How does a small helical protein grip a sheet of β-strands that offers greasy patches interspersed with polar and charged side chains? That is the problem posed by this site on bacterial mannose-1-phosphate guanylyltransferase 1. The structures here are all models, so read every effect on binding as a prediction rather than a measurement.

The target's sequence: MKSIINKPWGSYTVIENGKDYVVKKLIIKTNEKTSLQSHDYRSEHWIIVQGIAEVTINKETKTIRANENIFIPTKAKHRIANQHNEDLVIIEIWYGKRLEEKDIIRYDDKYNRVTE

The starting binder, a 74-residue minibinder: GDDDDDDDAGLSRRERRFRLRIRLARAIARLYRRNGGRAPERIPEEAQLALRAAAAGDEAAFDRGLRRFERLRQ

Modelled complex:
């Protein structure tokens, strides 16, 4: 059984760890958002399963709906937000040679984790 | 739709559709690995069609799309 990891914005579950990739399920609750963040050693791909996402990549914000997807380049500043009244469920794919939870720089965080 | 709230002895329809998406995600990740970690900005059309089939619960269409995607990337 895969463990659910609680975060201030919702939760994630690691579905699979493979060679040079990780697949996660994220649930982002109504009116929650991730920090604005970047990663030095991974890129990400997001597939929206349920809900509507407001996605920021660098200085641009887009609305991405269920069954759409978006790529997040390595080192790009990014954030996903749920401004709607249902859970936002996504599949997040990490891709890279060095995939670590510590590979994160936070630039703006509703939950005050920037200095971590 | 169909009996989406059906929790019989098998997986629910929602969980089955989610698992199809996971199969696609795995295939996409393997493509990126073979490309030396360089991911395209957009996934190929075959993968996008498979994603739509997964969301609709159309397993036959999903399998066709996924097989075409995997063969094109070999």
């Amino acid at each position: 059984m895969k463990s659910i990891i609680n975060k201030p914005w919702g939760s994630y579950t690691v579905i699979e760890n493979g060679k040079d990739y990780v697949v996660k399920k994220l649930i982002i609750k109504t009116n929650e958002k991730t920090s604005l963040q970047s990663h030095d050693y991974r890129s990400e791909h997001w597939i929206i399963v349920q809900g509507i996402a407001e996605v920021t990549i660098n200085k641009e914000t887009k609305t991405i709906r269920a069954n759409e997807n978006i790529f997040i380049p390595t080192k790009a500043k990014h954030r996903i937000a749920n401004q709607h009244n249902e859970d936002l469920v996504i599949i997040e794919i990490w891709y890279g040679k060095r995939l670590e939870e510590k590979d994160i720089i936070r630039y703006d965080d509703k939950y005050n984790r920037v200095t971590e | 739709g169909d009996d989406d709230d059906d929790d019989d002895a098998g997986l629910s329809r929602r969980e089955r559709r989610f698992r199809l998406r996971i199969r696609l995600a795995r295939a996409i990740a393997r493509l990126y690995r073979r490309n030396g970690g360089r991911a395209p900005e957009r996934i190929p059309e075959e993968a996008q069609l498979a994603l739509r089939a997964a969301a609709a619960g159309d397993e036959a269409a999903f399998d066709r799309g996924l097989r075409r995607f995997e063969r094109l990337r070999q």

The binder's helix 2 lies across target residues I15, V49, I91 and I93, with its R26 forming a salt bridge to the target's E16. Helix 3 meets the target around I47 and N69. Each candidate is made from, and compared with, the best design so far, called the template. All edits are to the binder.

## Positions 21 and 32

What happens when R21I + Y32L makes two helix 2 side chains aliphatic? Predicted affinity decreases sharply. R21 rests against the target's V49 and I91 and hydrogen-bonds to its N67, while Y32 lies against target H45 and Y95, hydrogen-bonding to the histidine. Neither replacement can make those bonds, and the candidate finds no reliable placement. Either edit could be responsible.

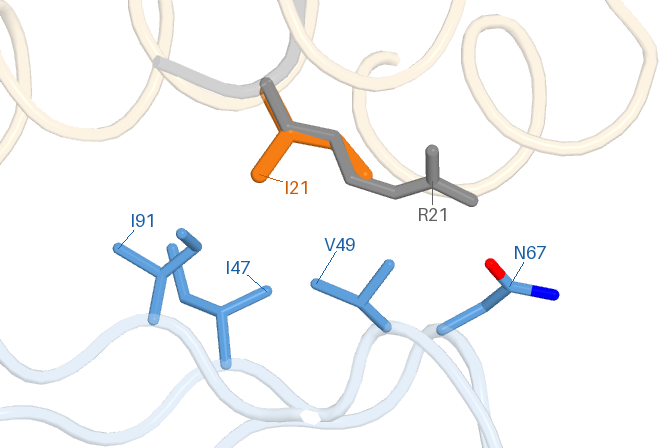
R21I near target I47, V49, N67 and I91, with the old side chain gray, the new one orange and the target's residues blue. In every panel, a dashed line is a polar contact in that particular model; a bond that most other predictions lack is treated as absent in the text.

## Positions 22, 31, 35 and 55

How does I22V + L31I + N35Q + A55M fare? It is predicted to bind much worse. In helix 2, I22 bridges the target's I15 and I91, whereas the shorter valine reaches only I15. Binder R21 also loses I91. On helix 3, M55 meets the target's N67 more fully than alanine does, and positions 31 and 35 stay off the interface. Thinner coverage of I91 is a plausible cause.

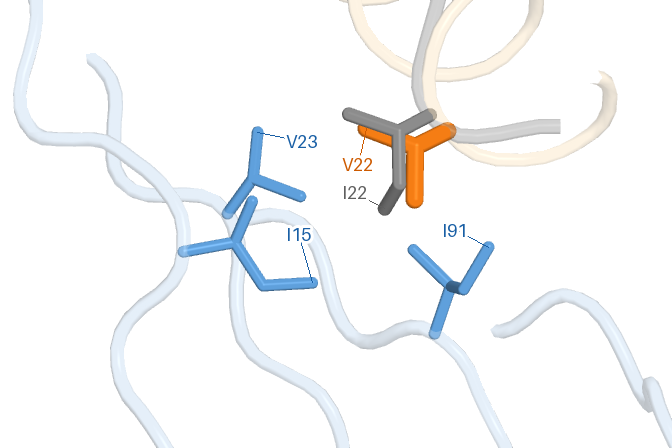
I22V beside target I15, V23 and I91.

## Positions 18 and 44

What about F18Y + P44T, with an edit in each contacting helix? This pair comes out ahead in the prediction and becomes the template. Y18 keeps only the target's I91, where phenylalanine also reaches K25 and V49. P44 has no lasting contact, but T44 lies against target N69 and I70 and makes a backbone hydrogen bond to N69. Unlike proline, threonine has a backbone NH to offer, which may matter. Binder L24, A25 and I28 also gain contacts with target I47, V23 and H45, respectively.

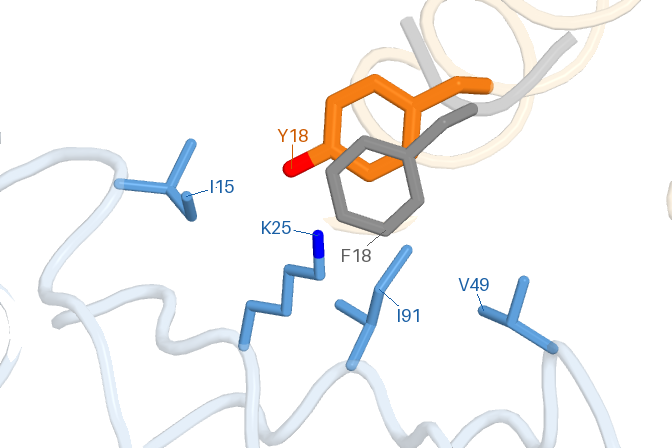
F18Y among target I15, K25, V49 and I91.

## Positions 18 and 29

Does helix 2 accept Y18Q + A29M? The candidate underperforms badly in silico. Q18 only skims the target's I91 and its neighbors, while M29 touches target Y21 as alanine does. Binder L24 and R26 lose their packing against target I47 and E16. The missing ring may weaken one end of the helix, or methionine may crowd the other.

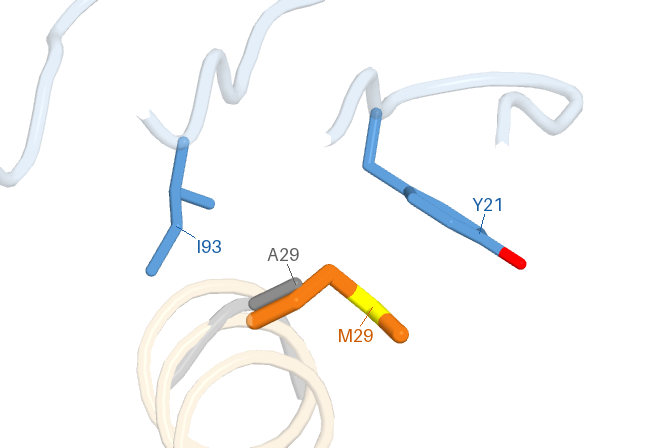
A29M next to target Y21 and I93.

## Positions 25 and 48

What follows from A25M + Q48L? Predicted affinity decreases steeply, and no dependable complex emerges. In the template, A25 sits against the target's V23 and I93, where there is probably little room for methionine. On helix 3, Q48 hydrogen-bonds to the backbone of target N67, which a leucine side chain cannot do.

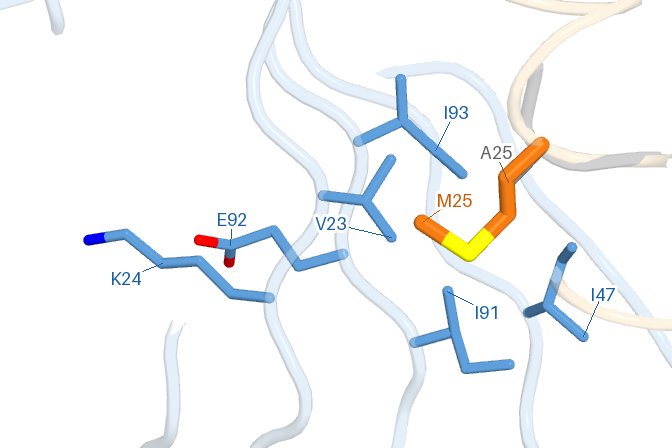
A25M laid onto the template's pose, near target V23, I47, I91 and I93.

## Positions 21 and 28

Can an arginine move along helix 2, as in R21A + I28R? The move is expected to hurt considerably. A21 keeps the target's I91 but loses the bond to N67. R28 hydrogen-bonds to target H45, which I28 simply leans against, and reaches F71 and Y95. However, the pose shifts, and binder I22, A25 and R26 lose their packing with target I91, V23 and E16. The new contacts apparently do not repay that disruption.

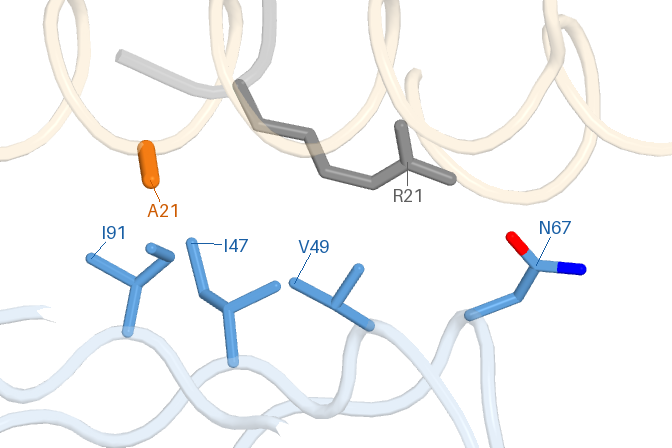
R21A beside target I47, V49, N67 and I91.

## Positions 24 and 44

Where does L24K + T44S leave the binder? It comes out far behind in the prediction, with no trustworthy pose. L24 covers the target's I47, so lysine would bring a charge to a hydrophobic contact. Serine keeps the hydroxyl and backbone NH of T44, which lies against target N69 and I70, but drops its methyl. The lysine seems the likelier cause, though it is not tested alone.

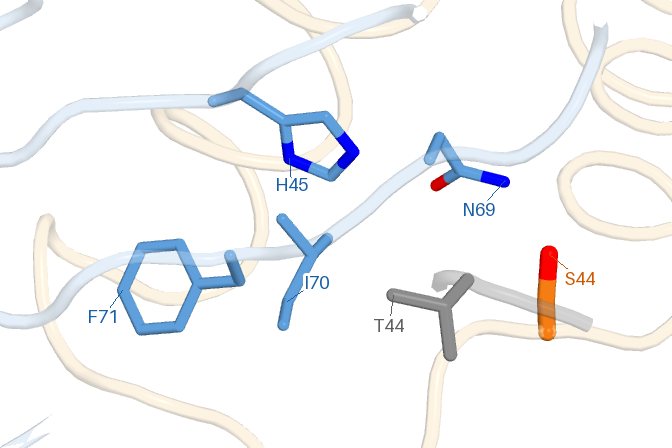
T44S laid onto the template's pose, near target H45, N69, I70 and F71.

## Positions 21 and 29

What does R21L + A29G do to helix 2? Predicted affinity increases, and both edits are carried forward. L21 settles against the target's V49, a good match for a nonpolar side chain. The bond from R21 to target N67 disappears, but binder R17 now hydrogen-bonds to N67 and to the backbone of V49. G29 only grazes target Y21, which alanine presses against. Leucine and R17 seem to divide the old arginine's work, while glycine may let the helix sit closer.

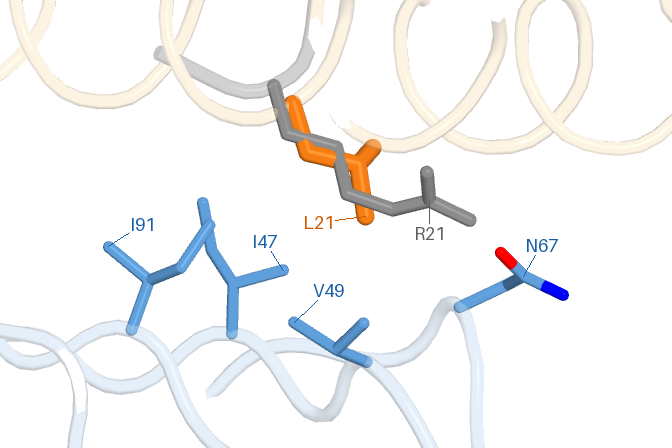
R21L near target I47, V49, N67 and I91.

## Positions 43 and 44

How does helix 3 respond to I43L + T44I? Predicted binding is essentially unchanged, so the template stays. L43 has less contact with the target's H45 than isoleucine does. I44 loses threonine's backbone bond to target N69 and merely brushes N69 and F71. The contacts do not explain why this costs so little, and they caution against treating that bond as essential.

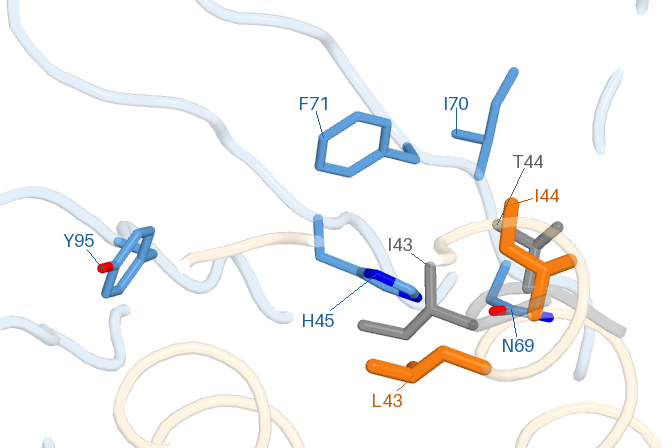
T44I and I43L beside target H45, N69, I70, F71 and Y95.

## Positions 21 and 55

What comes of L21V + A55P? The candidate is predicted to bind far worse and has no convincing placement. Valine is shorter than leucine and may fall short of the target's V49. Proline, replacing an alanine that touches target N67, could distort helix 3.

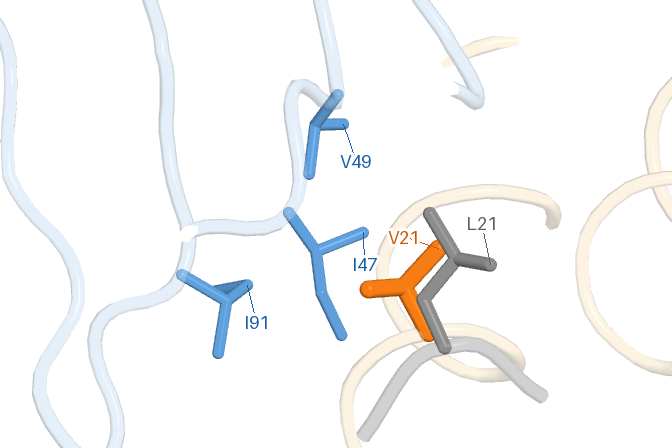
L21V near target I47, V49 and I91.

## Positions 18, 26, 39 and 47

Would you expect Y18F + R26F + A39P + A47S to help or hurt? It is expected to hurt a great deal. F18 keeps the target's I91 and trades V49 for K25. In the loop, P39 retains alanine's contact with target F71, and on helix 3, S47 adds a hydrogen bond to target N69. F26 touches target E16 and V23 but cannot form arginine's salt bridge. Leaving E16 without that partner is a reasonable suspect among the four edits.

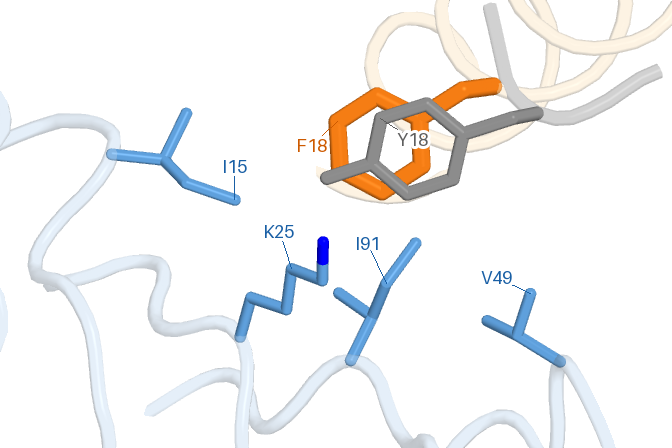
Y18F among target I15, K25, V49 and I91.

## Positions 29 and 44

What is the effect of adding bulk with G29V + T44L? The candidate underperforms in silico. V29 contacts the target's Y21 more fully than glycine does, and L44 keeps threonine's contacts while adding target H45. Yet binder Y18 and I22 both lose target I91, and Y18 loses V49 too. Extra bulk at one end of the interface may lift the other.

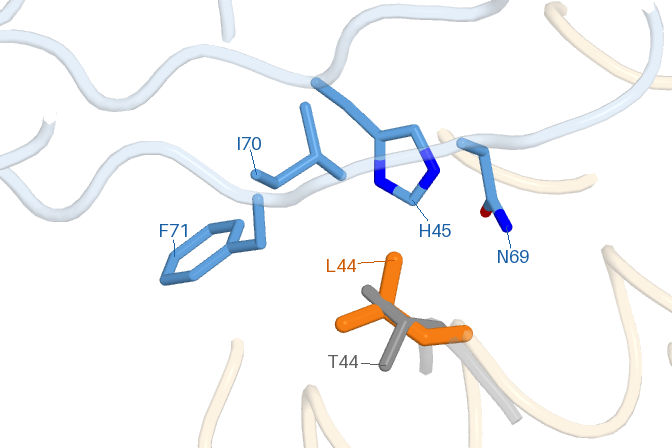
T44L beside target H45, N69, I70 and F71.

## Positions 21, 29, 44 and 65

How does L21I + G29A + T44P + G65L compare? It finishes well behind in the prediction. I21 still meets the target's V49, A29 regains target Y21, and L65 in helix 4 stays away from the target. P44 gives up all of threonine's contacts. Binder R17, L24 and A25 also lose target N67, I47 and V23, which suggests poorer seating overall.

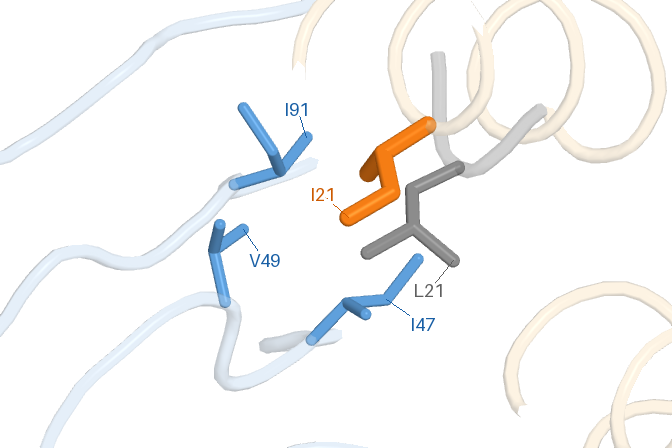
L21I near target I47, V49 and I91.

## Positions 36, 47, 63 and 69

What does G36D + A47S + D63R + F69L bring? This candidate outperforms the template in silico and replaces it. In the loop, where glycine makes no lasting contact, D36 hydrogen-bonds to the target's Y95 and forms a salt bridge with its K97. S47, like alanine, only skims target N69, and R63 and L69 in helix 4 lie outside the interface. The aspartate is the most visible change, but the gain belongs to the set.

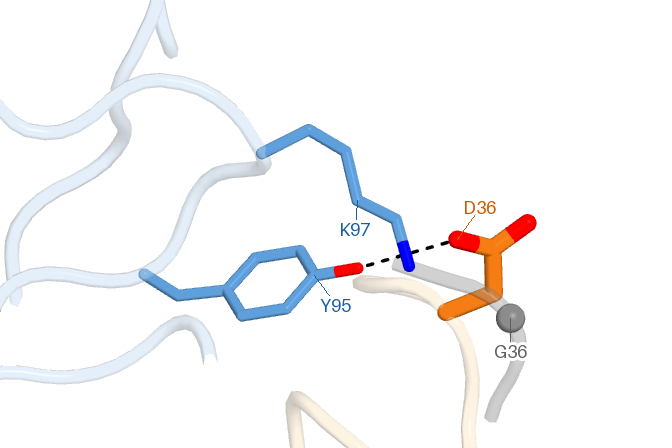
G36D next to target Y95 and K97.

## Positions 24 and 36

What happens with L24I + D36Y? Predicted affinity holds about level, and the template is kept. I24 has only a light touch on the target's I47, which leucine covers. Y36 loses both of aspartate's polar interactions and just grazes target Y95. The contacts do not account for the tie, which suggests that the salt bridge to K97 is dispensable.

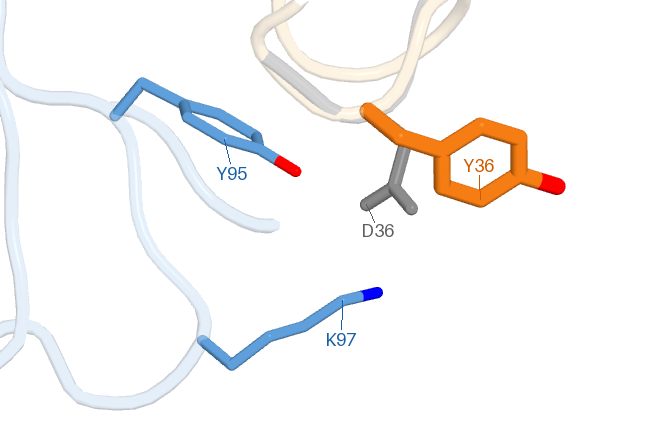
D36Y next to target Y95 and K97.

## Positions 24 and 32

How does helix 2 take L24E + Y32W? Predicted affinity decreases greatly, and the complex cannot be modeled reliably. Glutamate would place a charge against the target's I47, where leucine fits. Tryptophan is bulkier than Y32, which nestles against target H45, F71 and Y95, and it lacks the hydroxyl available to bond with H45. Either could unseat the helix.

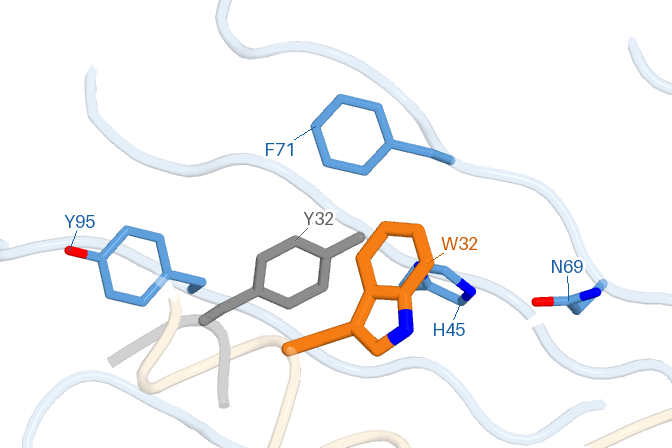
Y32W laid onto the template's pose, near target H45, N69, F71 and Y95.

## What the target asks for

The best design carries F18Y + R21L + A29G + G36D + P44T + A47S + D63R + F69L. It has a confidently modeled interface and is predicted to bind far better than the start.

Its sequence: GDDDDDDDAGLSRRERRYRLLIRLARAIGRLYRRNDGRAPERITEESQLALRAAAAGDEAAFRRGLRRLERLRQ

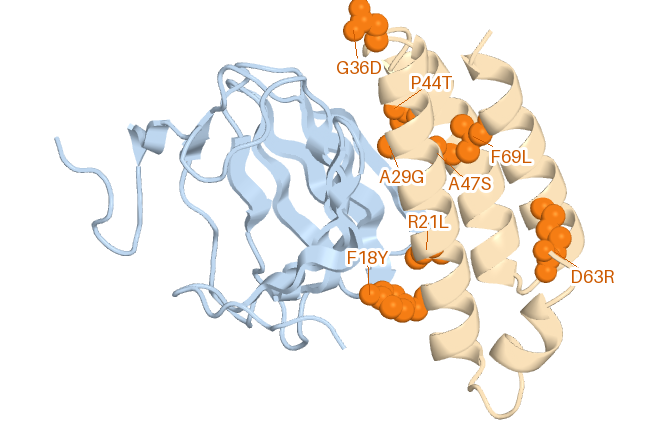
The final complex, with the target pale blue, the binder pale orange and side chains that differ from the start as orange spheres.

Since edits always come in groups, preferences at single positions are inferences. The predictions favor a closely fitted, largely nonpolar face on helix 2. Binder Y18, L21, I22, L24 and I28 cover target I91, V49, I15, I47 and I93, with small residues at binder positions 25 and 29.

Around that core, they favor keeping polar partners: binder R17 for target N67, R26 for E16, Y32 for H45, and Q48 for N67 and N69. Binder T44 and D36 add bonds near the edge, although both can be replaced at little predicted cost.

The predictions disfavor candidates that put a charge at binder position 24 or 28, enlarge 25 or 29, shorten L21 or I22, remove the ring at 18, replace R26 or Y32, or place proline at 44 or 55. Above all, they favor keeping helix 2 seated along the sheet over gaining any one new contact.